# Designing a minibinder against ribosomal protein uL29

The target is large ribosomal subunit protein uL29 from Parachlamydia.

Target sequence: MSKARELINQSLDELQASLSDKRKELYALVVAKKNTKKLEKPHRIPSLKKDIARLHTVIHAKTLQEQSQAV

Starting binder: HPLSPEEERALVEEEVEFIRAIVIINAVEEIIREAVRLVKRDFRRMSPKARREFYEGLREIEREFPSKRRALELVRRYLAQ

In silico complex, binder last:
Amino acid sequence: MSKARELINQSLDELQASLSDKRKELYALVVAKKNTKKLEKPHRIPSLKKDIARLHTVIHAKTLQEQSQAV
Amino acid sequence: HPLSPEEERALVEEEVEFIRAIVIINAVEEIIREAVRLVKRDFRRMSPKARREFYEGLREIEREFPSKRRALELVRRYLAQ
């Protein structure tokens, strides 16, 4: 979804906000699928799960990077 | 659904860009292993041609950032597991 350049340049706060937004969207899609037994955008759930996992990895890497720069 | 040639090319580029970002961040081995685990699922779906393109993408990163050769060796090692 997002280009790697965009992820590198975002602050931890921006990345956490993006993660929160994507988790909210995923929850809404899961609930909608359960209620209607049909999903209009079947590719969106796997795509969101992939985006969430990548964001988590980048956040983890940036957190460790910032810790190594702090005294 | 199977990927079209265009979708497969885009996937390769996306995965190479993700690895590039992780390498640039100066990620430690644990993060590299985590990143490769995510990439490996899509890598297994790639055709032999797409996998060759992915490996060429890694070599391009190494040429751009020679100091990151060790990180890219770890990427290749974890992909082989």

All structures here are predicted, and every verdict on binding is computed from their interfaces rather than measured.

1. The first round mutates the binder with E14K+A35L, which is predicted to impair binding severely. Glu14 forms salt bridges with target Lys50 and Arg54, so a lysine probably turns attraction into repulsion. Ala35 only grazes target Thr57, and with no reliable pose for the variant, the leucine's role is unknown.

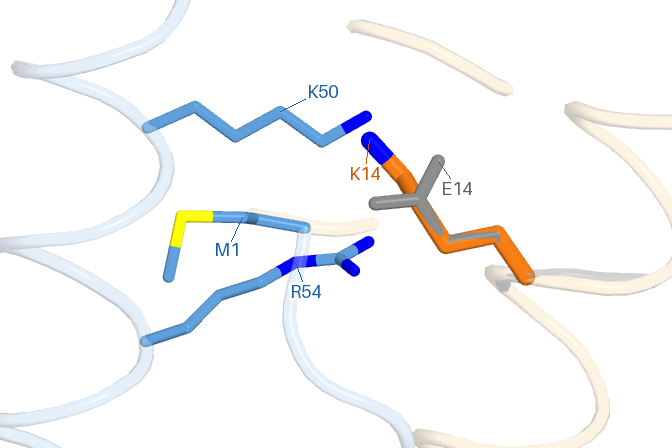
E14K overlaid on the earlier pose near target Lys50 and Arg54, with the old side chain gray, the new one orange and target residues blue. In every panel, a dashed line is a polar contact in that particular model; only those that persist from model to model count as bonds in the text.

2. L11I+L38W makes the starting design less likely to bind, by the model. In the second helix, Leu38 rests against target Ala53 and Arg54, where tryptophan may be too bulky. Leu11 hardly reaches target Lys50. The variant's placement is too uncertain to test this explanation.

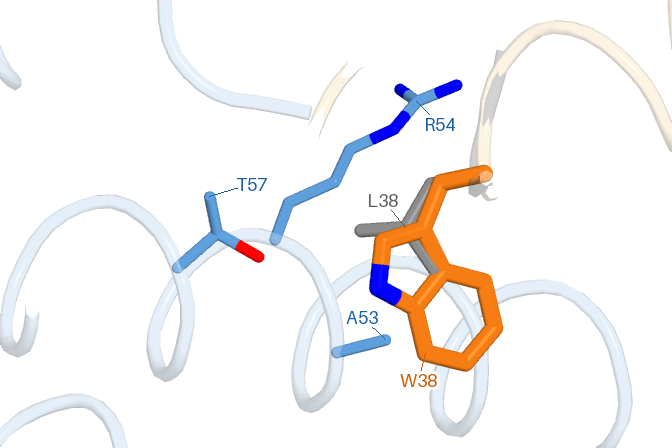
L38W beside target Ala53, Arg54 and Thr57.

3. I25L+I31V is predicted to improve binding and becomes the current lead. Leu25 keeps the contact with target Ala61 and the backbone hydrogen bond to Gln65, but leaves Lys62. The smaller Val31 still meets target His60 and Ala61, though no longer Leu64. The binder shifts, perhaps seating better, since the lost contacts alone do not explain a gain.

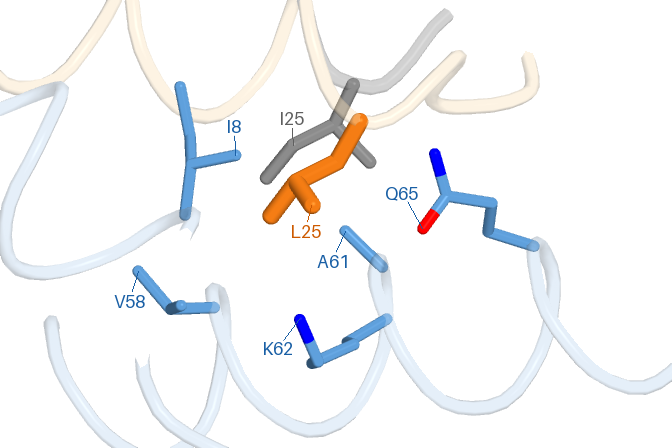
I25L among target Ile8, Val58, Ala61, Lys62 and Gln65.

4. E17N+E34A is predicted to be very harmful. Glu17 hydrogen-bonds to the backbone of target Ala4, which the shorter asparagine only brushes. Glu34 lies against target Thr57, while alanine makes no lasting contact. Both helices thus lose a foothold, and the pose moves.

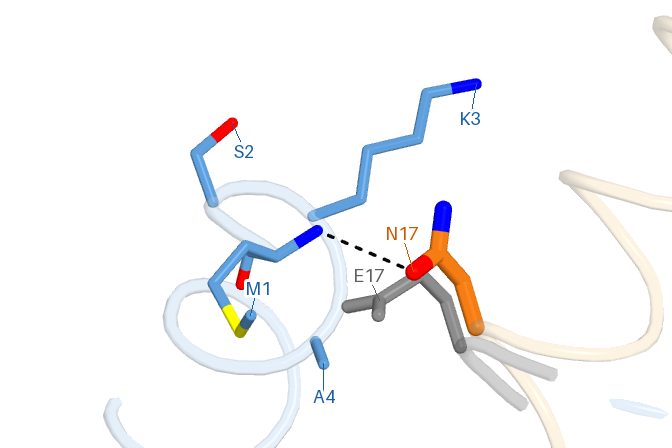
E17N near target Ser2, Lys3 and Ala4.

5. With E14K+I22E, the binder is far less likely to bind, by the model, and has no dependable pose. Lysine again replaces the acid that pairs with target Lys50 and Arg54. Ile22 covers target Thr57 and Val58, where burying a charged glutamate is probably costly as well.

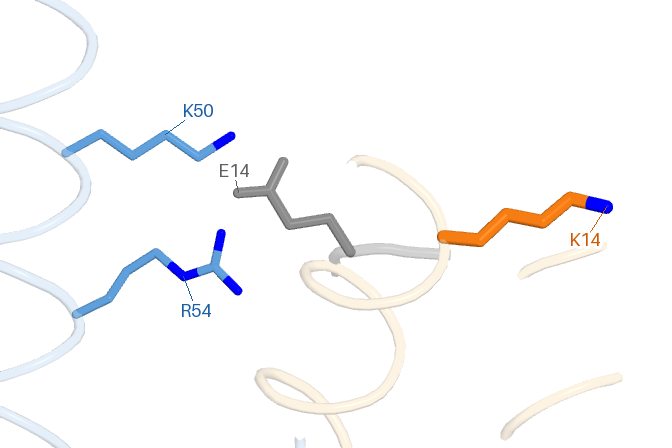
E14K overlaid on the earlier pose near target Lys50 and Arg54.

6. I24L+S67E is predicted to be harmless but no help, so it is not kept. Leucine meets target Ile8 just as isoleucine does, suggesting that either greasy shape serves. Binder position 67, in a loop, has no steady contact as serine or glutamate.

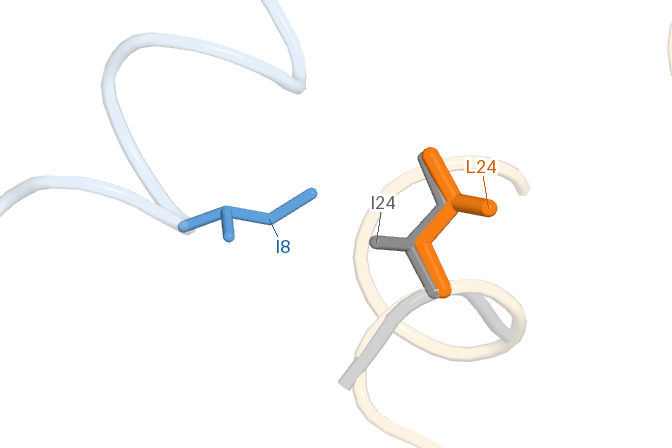
I24L beside target Ile8.

7. E34P+D42H is predicted to impair binding. Proline gives up Glu34's contact with target Thr57 and may distort the second helix. His42 touches target Lys50 but lacks Asp42's salt bridge. In the shifted pose, binder Asn26 reaches target Ala61 and binder Glu30 hydrogen-bonds to target His60, apparently too little compensation.

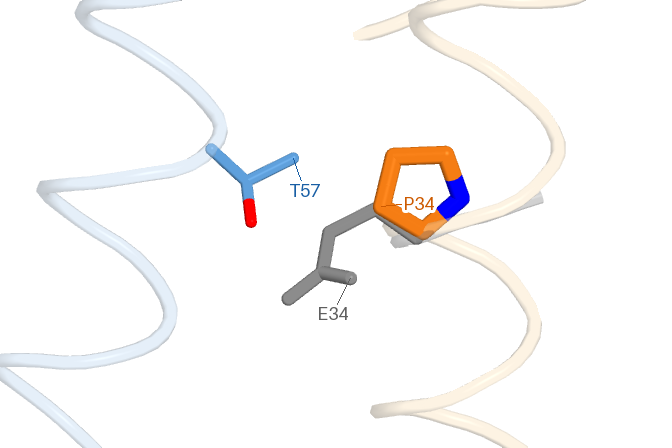
E34P beside target Thr57.

8. E15K+L25E is predicted to do great harm, and the model cannot place the variant reliably. Lysine puts a positive charge where Glu15 pairs with target Lys50 and Arg54. Glutamate puts a charge where Leu25 covers the nonpolar target Ala61. Either could account for the loss.

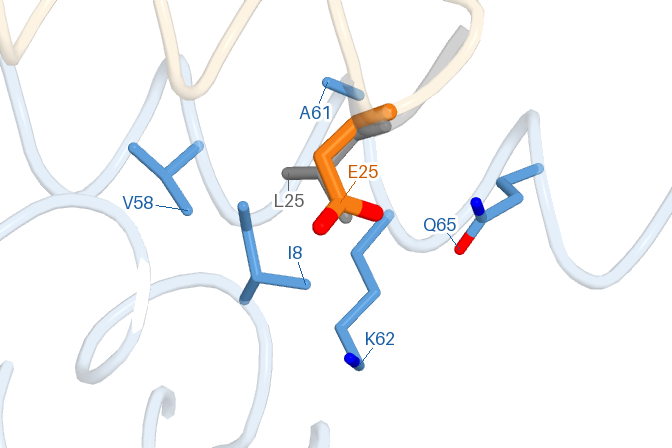
L25E overlaid on the earlier pose near target Ile8, Val58, Ala61 and Lys62.

9. L25Y+D42E also leaves the binder much less likely to bind, by the model. Tyrosine may not fit Leu25's space against target Ala61. Glutamate preserves the charge with which Asp42 engages target Lys50, but adds length. No trustworthy pose emerges to show which matters.

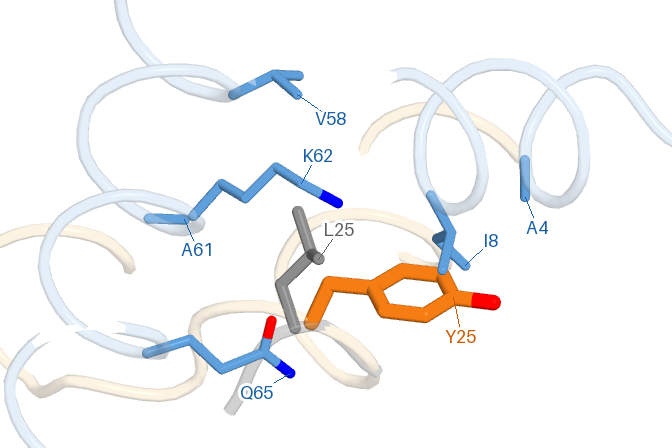
L25Y overlaid on the earlier pose near target Ile8, Val58 and Ala61.

10. A21L+V31I is predicted to be harmful. Leu21 adds target Ile8 and Val58 to Ala21's partners, Ala4 and Leu7. Ile31 regains target Leu64, and binder Asp42 gains a salt bridge to target Arg54. The pose shifts, so the larger side chains may be wedging the binder out of its best position. More contacts need not mean a better fit.

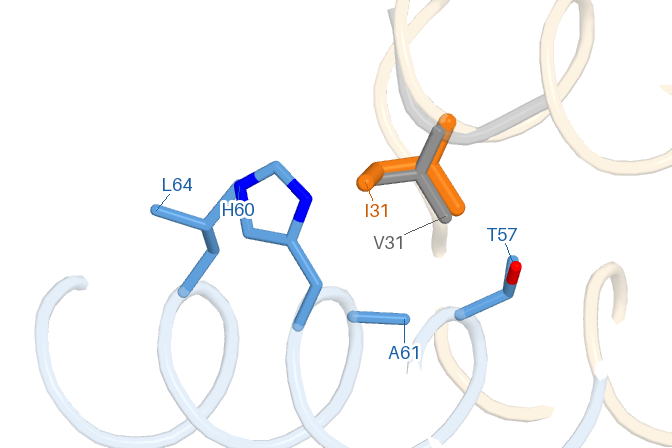
V31I among target Thr57, His60, Ala61 and Leu64.

11. I22Q+L25F is predicted to weaken binding sharply, with no credible pose. Glutamine brings a polar amide to Ile22's site on target Thr57 and Val58. Phenylalanine keeps position 25 hydrophobic but, like tyrosine, may crowd target Ala61.

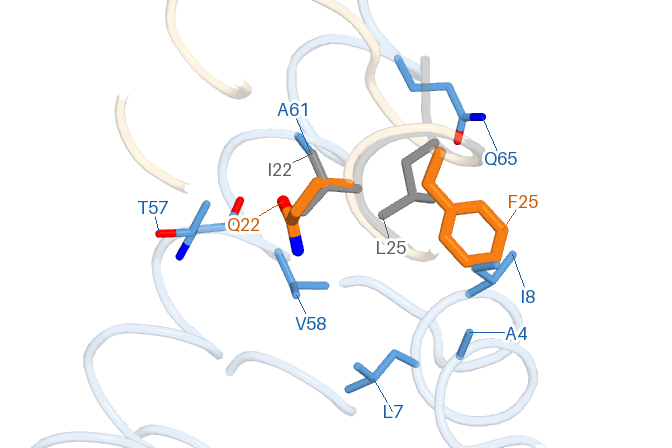
L25F and I22Q overlaid on the earlier pose near target Ile8, Thr57, Val58 and Ala61.

12. E15D+V28P is predicted to be helpful and is carried forward as the current lead. The shorter Asp15 keeps the salt bridge to target Arg54 but drops Lys50. Pro28 settles against target Leu64, which valine only skims, and may stiffen the loop between the helices. As the pose adjusts, binder Leu11 meets target Lys50 and binder Asp42 pairs with target Arg54. The credit cannot be divided between the mutations.

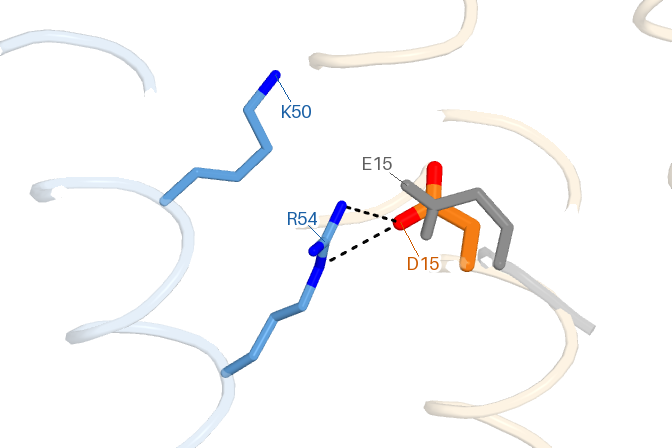
E15D near target Lys50 and Arg54.

13. E14D+E34R makes the current lead less likely to bind, by the model. Asp14 has a backbone hydrogen bond to target Arg54 in place of Glu14's salt bridge, perhaps for lack of reach. Arg34 loses Glu34's hydrogen bonds to target Thr57 and His60, only grazing them and His56. Binder Leu11 also leaves target Lys50.

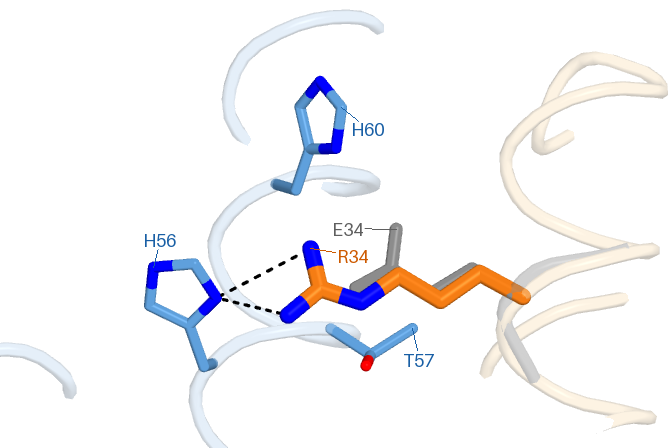
E34R near target His56, Thr57 and His60.

14. E14D+F18K is predicted to impair binding greatly, leaving the pose uncertain. Phe18 spreads over target Arg54, Thr57 and Val58, and lysine replaces that broad ring with a positive charge beside the arginine. This plausibly compounds the shortening of Glu14, another partner of that arginine.

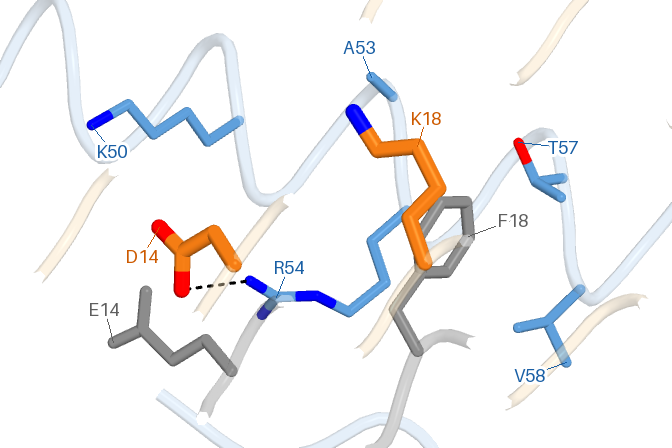
F18K and E14D near target Lys50, Arg54, Thr57 and Val58.

15. I24L+L38I leaves predicted binding about unchanged and is set aside. Leu24 again holds target Ile8. Ile38 touches target Arg54 as well as Leu38's partner Ala53, while binder Asp42 loses its salt bridge to target Lys50. These changes may offset each other.

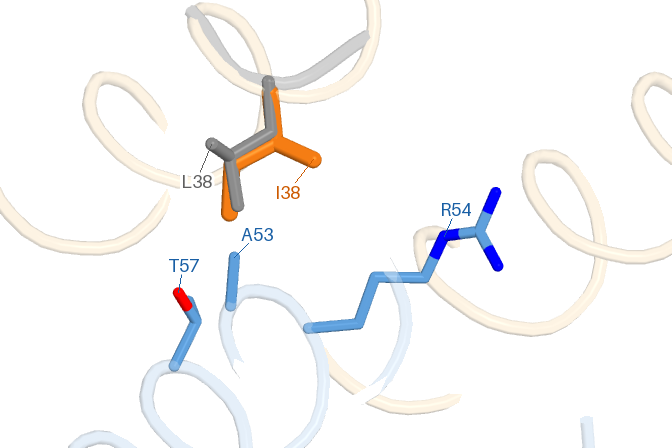
L38I beside target Ala53, Arg54 and Thr57.

16. I22V+F65V is predicted to be harmful. One carbon shorter than Ile22, valine loses target Val58 and scarcely reaches Thr57. Binder Leu25 also loses its contact with target Lys62, and binder Glu34 its hydrogen bond to target His60. Loop position 65 has no steady target contact either way, which points to position 22, though losing Phe65 could disturb the binder's fold.

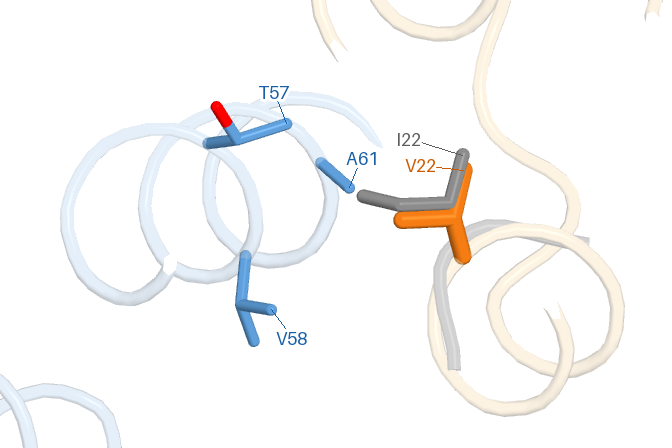
I22V near target Thr57, Val58 and Ala61.

17. H1S+L38I is predicted to make no real difference, and the current lead stays. Serine gives up His1's glancing contact with target His43. Ile38 again meets target Ala53 and Arg54, and binder Ala21 gains target Ile8. Position 38 appears to accept either isomer.

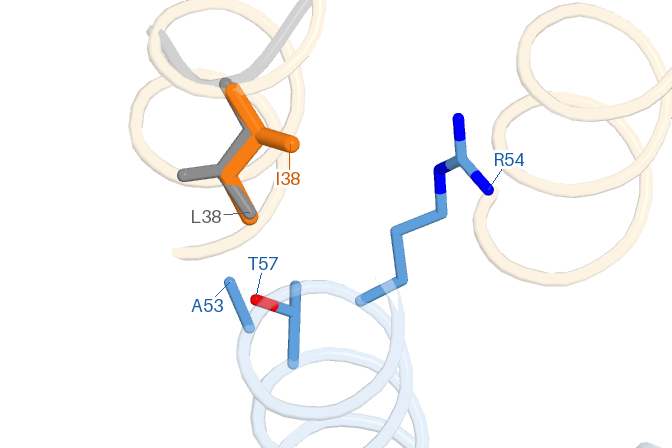
L38I next to target Ala53, Arg54 and Thr57.

18. With E17L+P28W, the design is far less likely to bind, by the model, and finds no reliable pose. Glu17 lies along target Lys3 and hydrogen-bonds to the backbone of Ala4, a bond leucine's side chain cannot make. Tryptophan replaces the compact Pro28 at target Leu64 and may upset the loop.

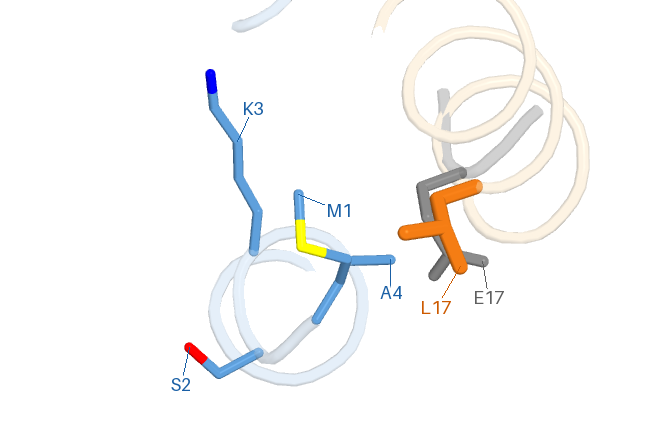
E17L near target Ser2, Lys3 and Ala4.

19. L11R+E34Y is predicted to impair binding. Arginine turns Leu11's contact with target Lys50 into a meeting of like charges. Tyr34 still lies on target Thr57 but lacks Glu34's hydrogen bonds to it and His60. Binder Val31 also comes away from target His60 and Ala61.

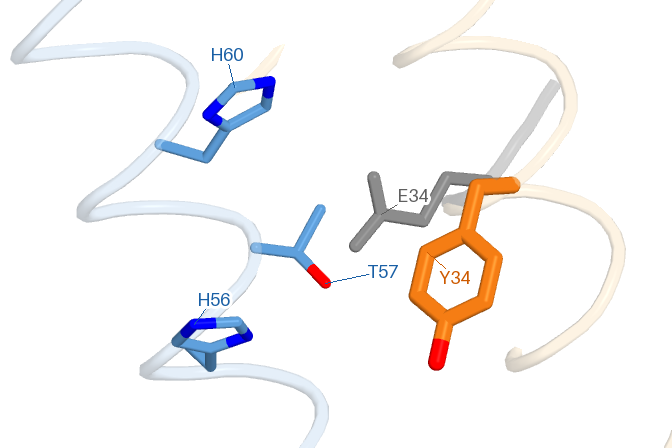
E34Y near target His56, Thr57 and His60.

The best design is the lead from round 12, carrying E15D+I25L+V28P+I31V. By the model, it is much more likely to bind than the start, and its interface is predicted with confidence.

Final binder: HPLSPEEERALVEEDVEFIRAIVILNAPEEVIREAVRLVKRDFRRMSPKARREFYEGLREIEREFPSKRRALELVRRYLAQ

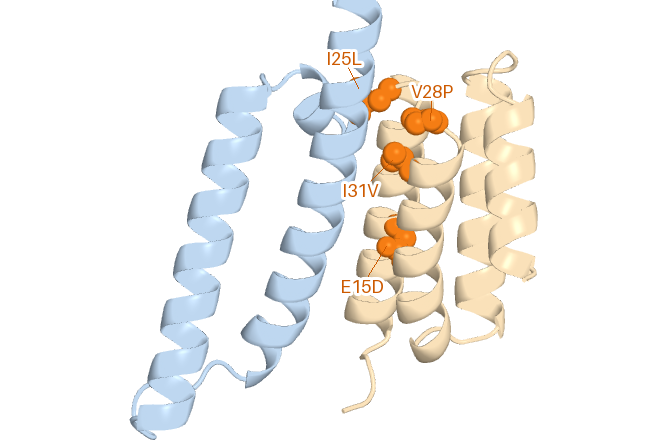
The final complex, with the target pale blue, the binder pale orange and side chains that differ from the start as orange spheres.

Because mutations came in pairs, preferences at single positions remain inferences. The predictions favor acids facing target Lys50 and Arg54: glutamate at binder position 14 and aspartate at 15 and 42. They also favor binder Glu17, hydrogen-bonding to the backbone of target Ala4, and binder Glu34, hydrogen-bonding to target Thr57 and His60.

Elsewhere the predictions favor closely fitted nonpolar side chains. Binder Phe18 and Ile22 cover target Thr57 and Val58, with the small binder Ala21 against target Ala4 and Leu7. Binder Leu25, Pro28 and Val31 cover the patch around target Ala61 and Leu64. Leucine or isoleucine serves at binder positions 24 and 38.

The changes to avoid, by the model, are positive charges near target Lys50 and Arg54, polar or smaller residues at binder position 22, charged or aromatic ones at 25, replacement of Glu17 or Glu34, and added bulk at 21, 28, 31 or 38.